Scientist: The site centres on an exposed phenylalanine, with charged residues around it. It belongs to the biotin-binding subunit of a carboxyl transferase from Fervidicoccus fontis, and the binder is an antibody Fv.

Target: MVVVTSKVPGKIVDILVKDGDEVKKNQVLLKIESMKMIIETRSPKDGKVEKIFVSKGDFVQKDKPLLEIS

Starting Fv: VH: EVQLVESGGGLVQPGGSLRLSCAASGFTEISPYYHWVRQAPGKGLEWVAGIRTDNGNTYYADSVKGRFTISADTSKNTAYLQMNSLRAEDTAVYYCARTELGNILYFAYWGQGTLVTVSS VL: DIQMTQSPSSLSASVGDRVTITCRASQFIYAFTLAWYQQKPGKAPKLLIYGASNLQSGVPSRFSGSGSGTDFTLTISSLQPEDFATYYCQQSRSNPYTFGQGTKVEIK

Predicted complex (target, then binder):
Amino acid sequence: MVVVTSKVPGKIVDILVKDGDEVKKNQVLLKIESMKMIIETRSPKDGKVEKIFVSKGDFVQKDKPLLEIS
Amino acid sequence: EVQLVESGGGLVQPGGSLRLSCAASGFTEISPYYHWVRQAPGKGLEWVAGIRTDNGNTYYADSVKGRFTISADTSKNTAYLQMNSLRAEDTAVYYCARTELGNILYFAYWGQGTLVTVSS
Amino acid sequence: DIQMTQSPSSLSASVGDRVTITCRASQFIYAFTLAWYQQKPGKAPKLLIYGASNLQSGVPSRFSGSGSGTDFTLTISSLQPEDFATYYCQQSRSNPYTFGQGTKVEIK
């Protein structure tokens, strides 16, 4: 199991997965707008989305827990 | 002023059905979650169901799976709990709870509850 | 399912006492998935502590939370008359969300 954290501060503008989805390594999970750029957060491994800890519209700081991949 | 108001509780016989409503008002920015949490008389809190309204995902405790259905009508700012095949152990006060945007893991908002009594 | 076990189930204390309530999870949980609630008779629960140690807005500083992994603690440093209530821990690490069985704090 791994907790995916934000690498940048910003606003969650899109979440592309839901609880229970199967994901592949490098699959885009969600997008963060940071300094007017869209930064993609990608899965670090193949696995299953166990739980998403954030929602669209949230402002997150660096290292905020975003979701868990098992 | 943030407010959650539950309604629809009452007395019902075992095997019967009830539909609870949770009307939300006064939110300027909110998370997409509604939750139902129940409390049997003299007992602790039990999470029952949740819905994430932006994608329609629903979640249930094992004790209610197959009997209860959570839903929402976002145009009315209202969530519902359809309770079928009711049993005596479903007797409880049912609370509607919501989370804050940015803090979706914690129940920051609660209604005052509606009582459901399941008795012969 | 993750079971949450509180200790003690009830306690009697006097105004001014230091009160400690513990909560144990049946398996590891992230501290950011642990919350504490206060409930007075006839009222809905009220969020006190989120993420194991963060005070919710409007909660007096005499309340504090700590812990990680499986062991968590709620502390009231100097009990006040309005603090006599039942306290619940809750995990949101995984569905189903689960609460501890509650700790009733009564006036001695």

Numbering runs sequentially along each chain, not by an antibody scheme. How do they meet?

Colleague: Every structure and outcome here is a model's prediction rather than a measurement. Heavy Ile104, heavy Leu105 and light Phe32 gather around that phenylalanine, target Phe53, while polar side chains reach target Asp19, Lys51 and Glu68. Each round is compared with the template, the best design so far.

Scientist: Is binding impaired by light F32L?

Colleague: Yes, predicted binding is severely impaired, so the template stays. Phe32, in CDR-L1, rests against target Phe53 and Pro65; with leucine, no reliable pose emerges. A broad, flat ring probably covers that surface as a smaller, branched side chain cannot.

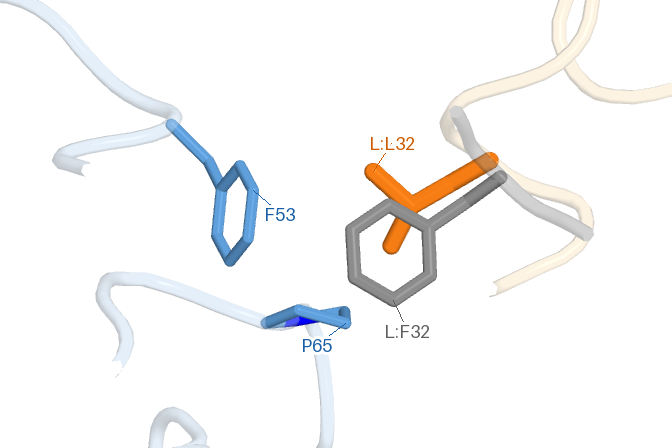
Light F32L beside target Phe53 and Pro65, with the old side chain gray, the new one orange and target residues blue. These views use one predicted model apiece and draw its polar contacts as dashes; the discussion ignores those that don't recur across predictions.

Scientist: Does the light Y97E variant lose affinity for the target?

Colleague: No, it gains a great deal of predicted affinity and becomes the template. Tyr97, in CDR-L3, lies against target Lys51 and hydrogen-bonds to it. Glutamate forms a salt bridge instead, and matching the lysine's charge plausibly explains the gain. The light Ser92 backbone now also bonds to Lys51, and heavy Asp54 to the target Lys56 backbone.

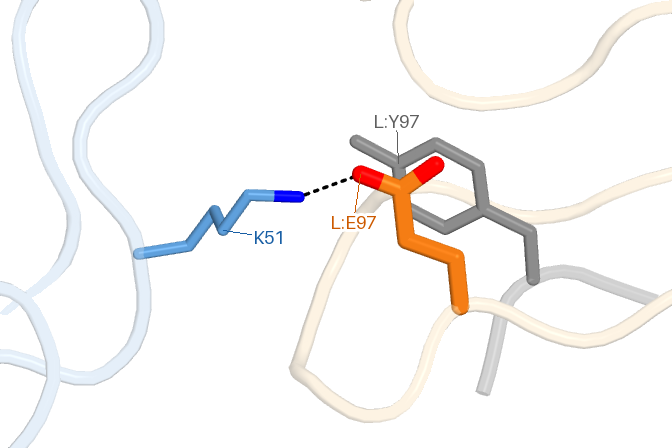
Light Y97E beside target Lys51.

Scientist: Does heavy L101R sacrifice binding strength?

Colleague: No, computed strength is about the same, and the template keeps leucine. In CDR-H3, both side chains lie over target Gly57 and Asp58. Arginine adds a salt bridge to Asp58 and a hydrogen bond to the target Lys56 backbone, but light Asn95 lets go of target Asp19 and Lys51, perhaps cancelling the benefit.

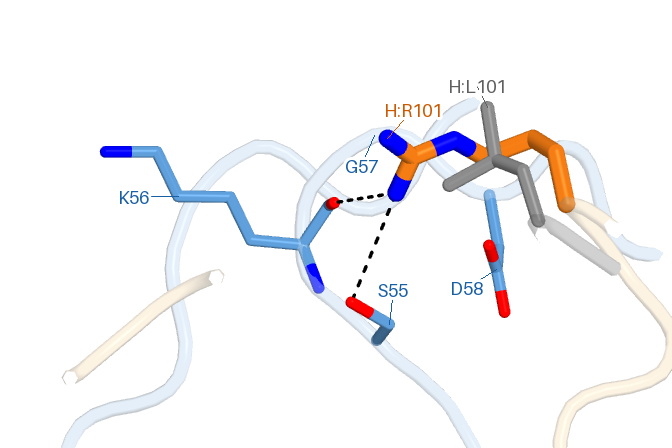
Heavy L101R beside target Lys56, Gly57 and Asp58.

Scientist: Suppose I claim light F32L+R93Y binds better than the template. Do you agree?

Colleague: I disagree; it is predicted to bind far worse and is dropped. It gives up both the ring against target Phe53 and the salt bridge from Arg93, in CDR-L3, to target Glu68, and no dependable pose remains. F32L is already damaging alone, so this says little about Tyr93.

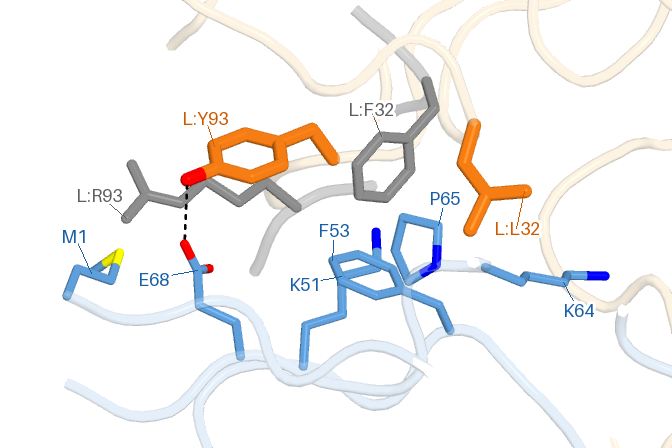
Light F32L+R93Y near target Phe53, Pro65 and Glu68.

Scientist: Which way does heavy I104L shift affinity?

Colleague: Downward, in the prediction, so isoleucine stays. Either residue at this CDR-H3 position touches target Phe53, Val54 and Ser55, yet with leucine, hydrogen bonds elsewhere to target Lys56 and Asp19 disappear. Moving the side chain's branch point may seat the Fv a little differently.

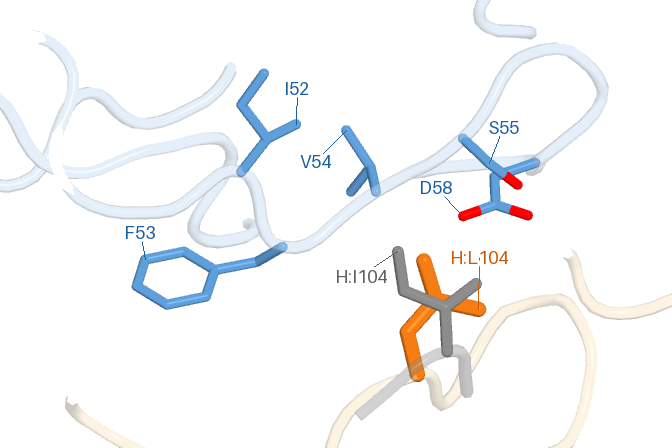
Heavy I104L beside target Phe53, Val54 and Ser55.

Scientist: Does light S94N impair binding?

Colleague: Yes, modelled binding is impaired, and we keep serine. Ser94, in CDR-L3, sits against target Glu50, whereas asparagine leaves it and only grazes target Lys51. The larger amide may fit this spot poorly.

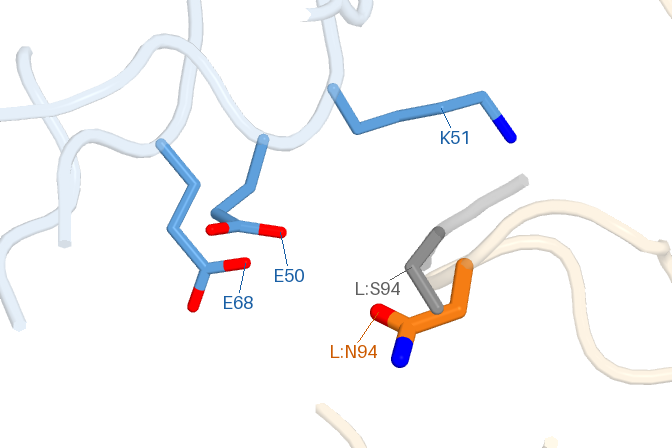
Light S94N near target Glu50 and Lys51.

Scientist: Is affinity lost with heavy L101P + light R93Y?

Colleague: Yes, predicted affinity falls sharply, with no convincing pose, and the template stands. Proline replaces the leucine over target Gly57 and Asp58 and could constrain CDR-H3, while tyrosine removes the charge facing target Glu68. This round cannot separate the effects.

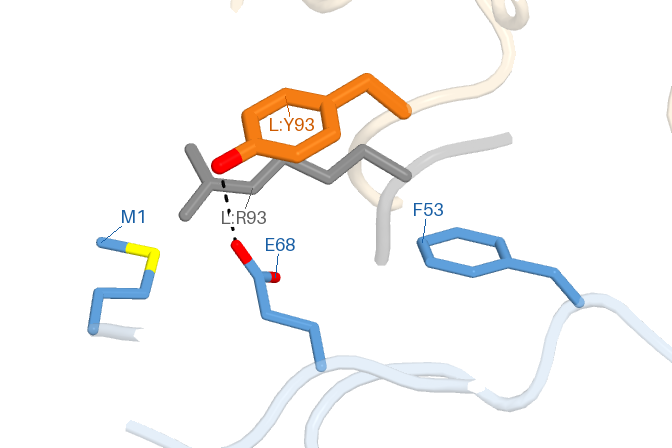
Light R93Y, one of the paired mutations, near target Met1, Phe53 and Glu68.

Scientist: Does light R93Y alone sacrifice strength?

Colleague: Yes, a great deal of computed strength, so Arg93 stays. Again the model cannot place the Fv with confidence. Tyrosine can hydrogen-bond but cannot supply a positive charge, which suggests the salt bridge to target Glu68 is an anchor. This mutation could by itself account for either paired result.

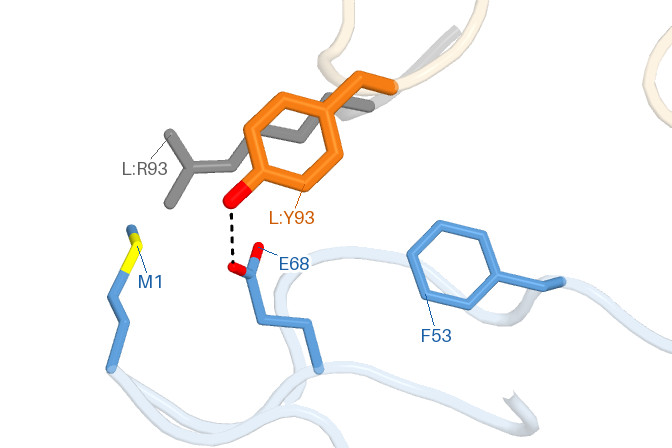
Light R93Y alone, near target Met1, Phe53 and Glu68.

Scientist: Say I claim light I29V+L34F beats the template. Agree or disagree?

Colleague: Agree; it is expected to bind better, and both mutations enter the template. Neither CDR-L1 position keeps steady contact with the target, before or after, but neighbouring light Thr33 now meets target Phe53. Repacking within the Fv may reposition the loop, though neither mutation can be credited individually.

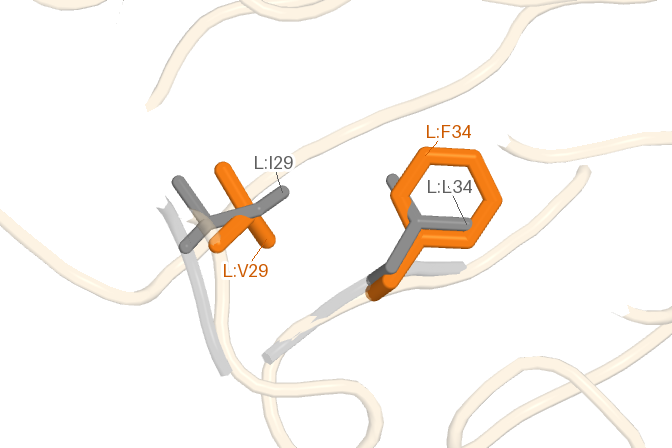
Light I29V+L34F, with no target residue close enough to be drawn.

Scientist: Where does affinity go with heavy P32Q + heavy D54S + heavy L105Y + light N95A?

Colleague: Steeply downward in the model, so none is kept. In the template, heavy Pro32 brushes target Ser55, heavy Asp54 hydrogen-bonds to target Ser55 and Lys56, heavy Leu105 leans on target Phe53, and light Asn95 bonds to target Asp19. The variant has no trustworthy pose, and the blame cannot be apportioned.

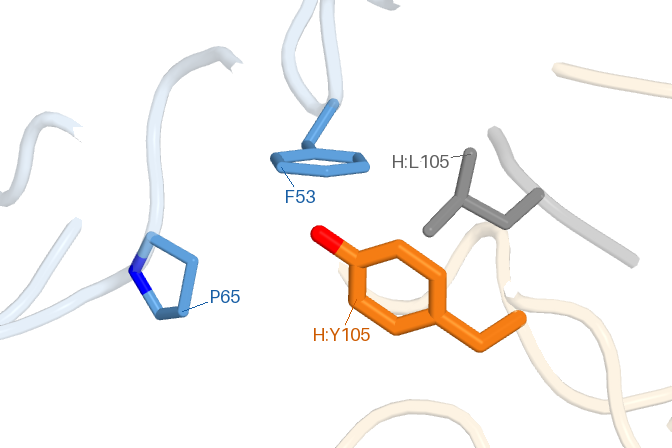
Heavy L105Y, one of this round's mutations, near target Phe53 and Pro65.

Scientist: Is binding impaired by light T33V?

Colleague: Yes, the prediction is weaker, and threonine stays. Valine has nearly the same shape and still touches target Phe53, but lacks the hydroxyl. Meanwhile the hydrogen bond to target Asp19 passes from light Asn95 to heavy Tyr59. These contacts don't clearly explain the decline.

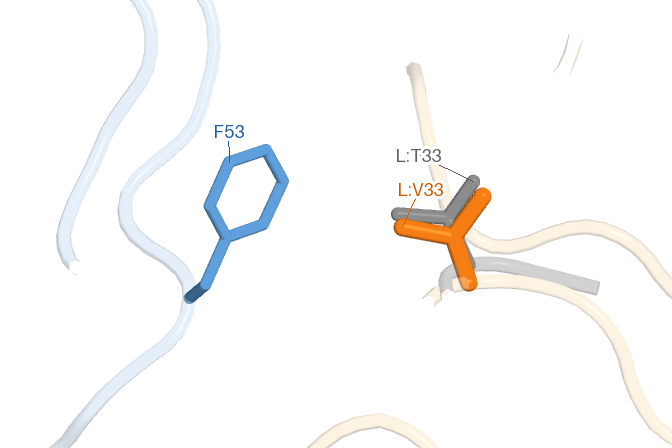
Light T33V beside target Phe53.

Scientist: Does heavy L101A + light Y30G lose affinity?

Colleague: Yes, the predicted loss is large, no credible pose appears, and the template holds. Alanine shortens the side chain covering target Gly57 and Asp58. Glycine removes a CDR-L1 ring that lies against target Val3 and Glu68 and hydrogen-bonds to the latter. Either loss of surface could be responsible.

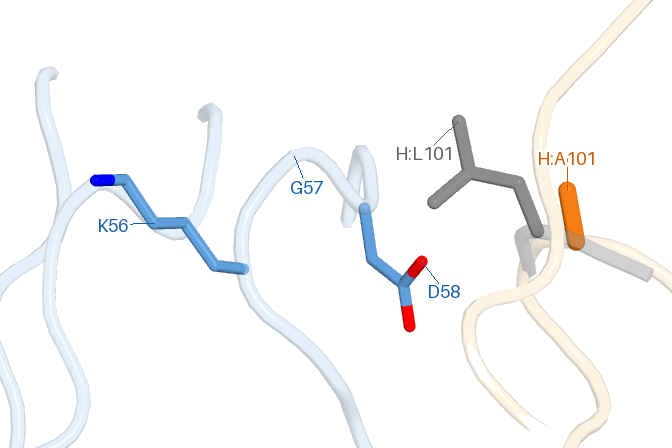
Heavy L101A, one of the paired mutations, near target Lys56, Gly57 and Asp58.

Scientist: Does heavy L105V give up binding strength?

Colleague: Yes, computed strength drops, so leucine remains. Valine still reaches target Phe53 from CDR-H3, but light Asn95 loses its hold on target Asp19 and Lys51, and new contacts elsewhere apparently don't compensate. The shorter side chain may fit the ring less snugly.

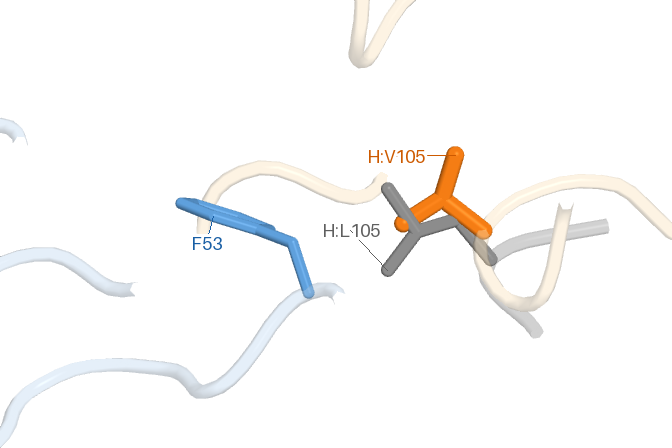
Heavy L105V beside target Phe53.

Scientist: My claim is that heavy I104H improves on the template. Do you agree?

Colleague: No, it is predicted to bind far worse and is set aside. Histidine gains hydrogen bonds to the backbone of target Ile52 and Phe53 and still touches Phe53 and Val54, but no longer Ser55. Given the leucine result, this spot seems to favor both isoleucine's nonpolar character and its particular shape.

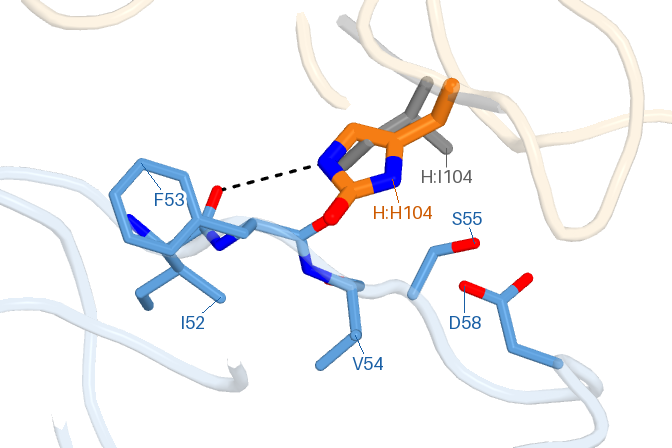
Heavy I104H beside target Ile52, Phe53, Val54 and Ser55.

Scientist: Which way does affinity move with heavy N55D + heavy L101R + heavy Y106F + light P96L?

Colleague: Upward, by prediction, and the whole set joins the template. Heavy Arg101 keeps leucine's packing, forms a salt bridge with target Asp58 and bonds to the backbone of target Lys56 and Gly57. Heavy Asp55, in CDR-H2, meets target Lys18 where asparagine had no steady contact, though it sits near the like charge of target Asp19. Heavy Phe106 and light Leu96, like their predecessors, make no lasting target contact. Heavy Arg52 gains a hold on target Ile52, while light Thr33 leaves Phe53. L101R alone was neutral on an earlier template, so the credit belongs to the combination.

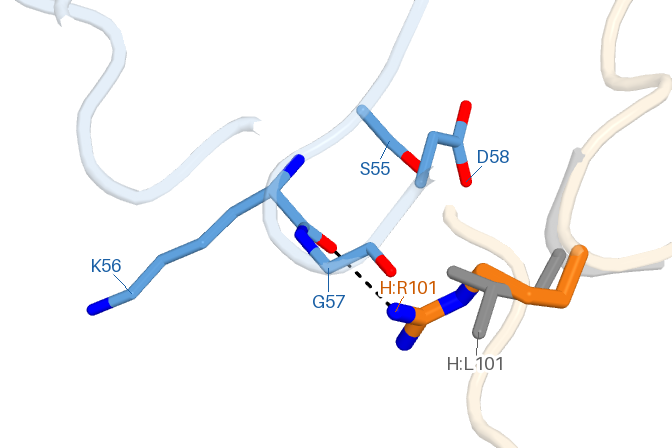
Heavy L101R, one of this round's mutations, beside target Lys56, Gly57 and Asp58.

Scientist: Does light R93F impair binding?

Colleague: Yes, severely in the model, and arginine stays. Phenylalanine lies against target Glu68 but cannot form the salt bridge, and light Tyr30 loses its contacts with that glutamate too. Both aromatic replacements fare badly, which points to the charge as what matters.

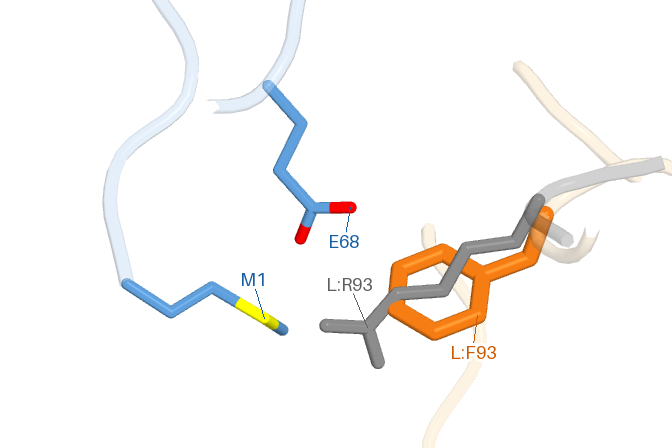
Light R93F near target Met1 and Glu68.

Scientist: Does heavy R52Y+D55R lose affinity?

Colleague: Yes, predicted affinity is lower, and the template is unchanged. Heavy Arg55 replaces the like-charge pairing with a salt bridge to target Asp19. However, heavy Tyr52 only skims target Asp19 and Lys51, giving up arginine's hydrogen bonds to the backbone of target Ile52 and Val54, and heavy Tyr59 releases Asp19. Those losses may outweigh the new bridge, but neither mutation is tested alone.

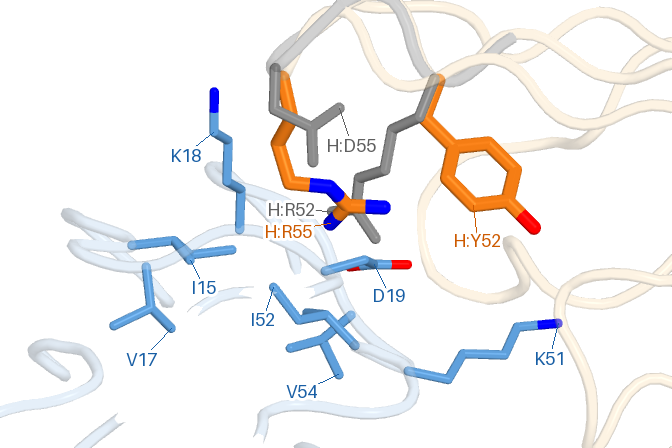
Heavy R52Y+D55R near target Lys18, Asp19, Lys51, Ile52 and Val54.

Scientist: Which design comes out best overall?

Colleague: The one carrying heavy N55D+L101R+Y106F and light I29V+L34F+P96L+Y97E. It is predicted to bind far better than the start, with a confidently modelled interface.

Final Fv: VH: EVQLVESGGGLVQPGGSLRLSCAASGFTEISPYYHWVRQAPGKGLEWVAGIRTDDGNTYYADSVKGRFTISADTSKNTAYLQMNSLRAEDTAVYYCARTERGNILFFAYWGQGTLVTVSS VL: DIQMTQSPSSLSASVGDRVTITCRASQFVYAFTFAWYQQKPGKAPKLLIYGASNLQSGVPSRFSGSGSGTDFTLTISSLQPEDFATYYCQQSRSNLETFGQGTKVEIK

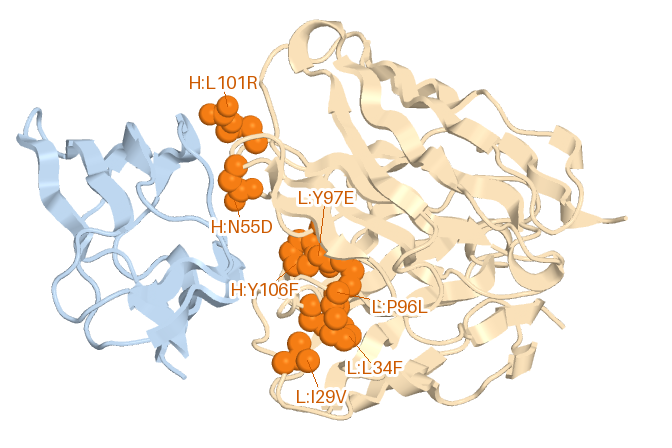
The final complex, with the target pale blue, the binder pale orange and side chains that differ from the start as orange spheres.

Scientist: So what does this target want from a binder?

Colleague: The predictions favor a closely fitted nonpolar cluster around target Phe53: an aromatic ring at light 32, isoleucine at heavy 104 and leucine at heavy 105. Around it they favor opposite charges, above all light Arg93 for target Glu68 and light Glu97 for target Lys51. Heavy Arg101 pairs with target Asp58, though it accompanies a gain only in combination. Light Tyr30, light Asn95 and heavy Arg52 supply hydrogen bonds that look worth keeping, on less direct evidence, and small hydroxyl side chains suit light 33 and 94.

They argue against shrinking or reshaping the residues around target Phe53, putting a polar ring at heavy 104, or trading the charge at light 93 for an aromatic ring. An added hydrogen bond or salt bridge is no assurance of better predicted binding when it disturbs the fit already there.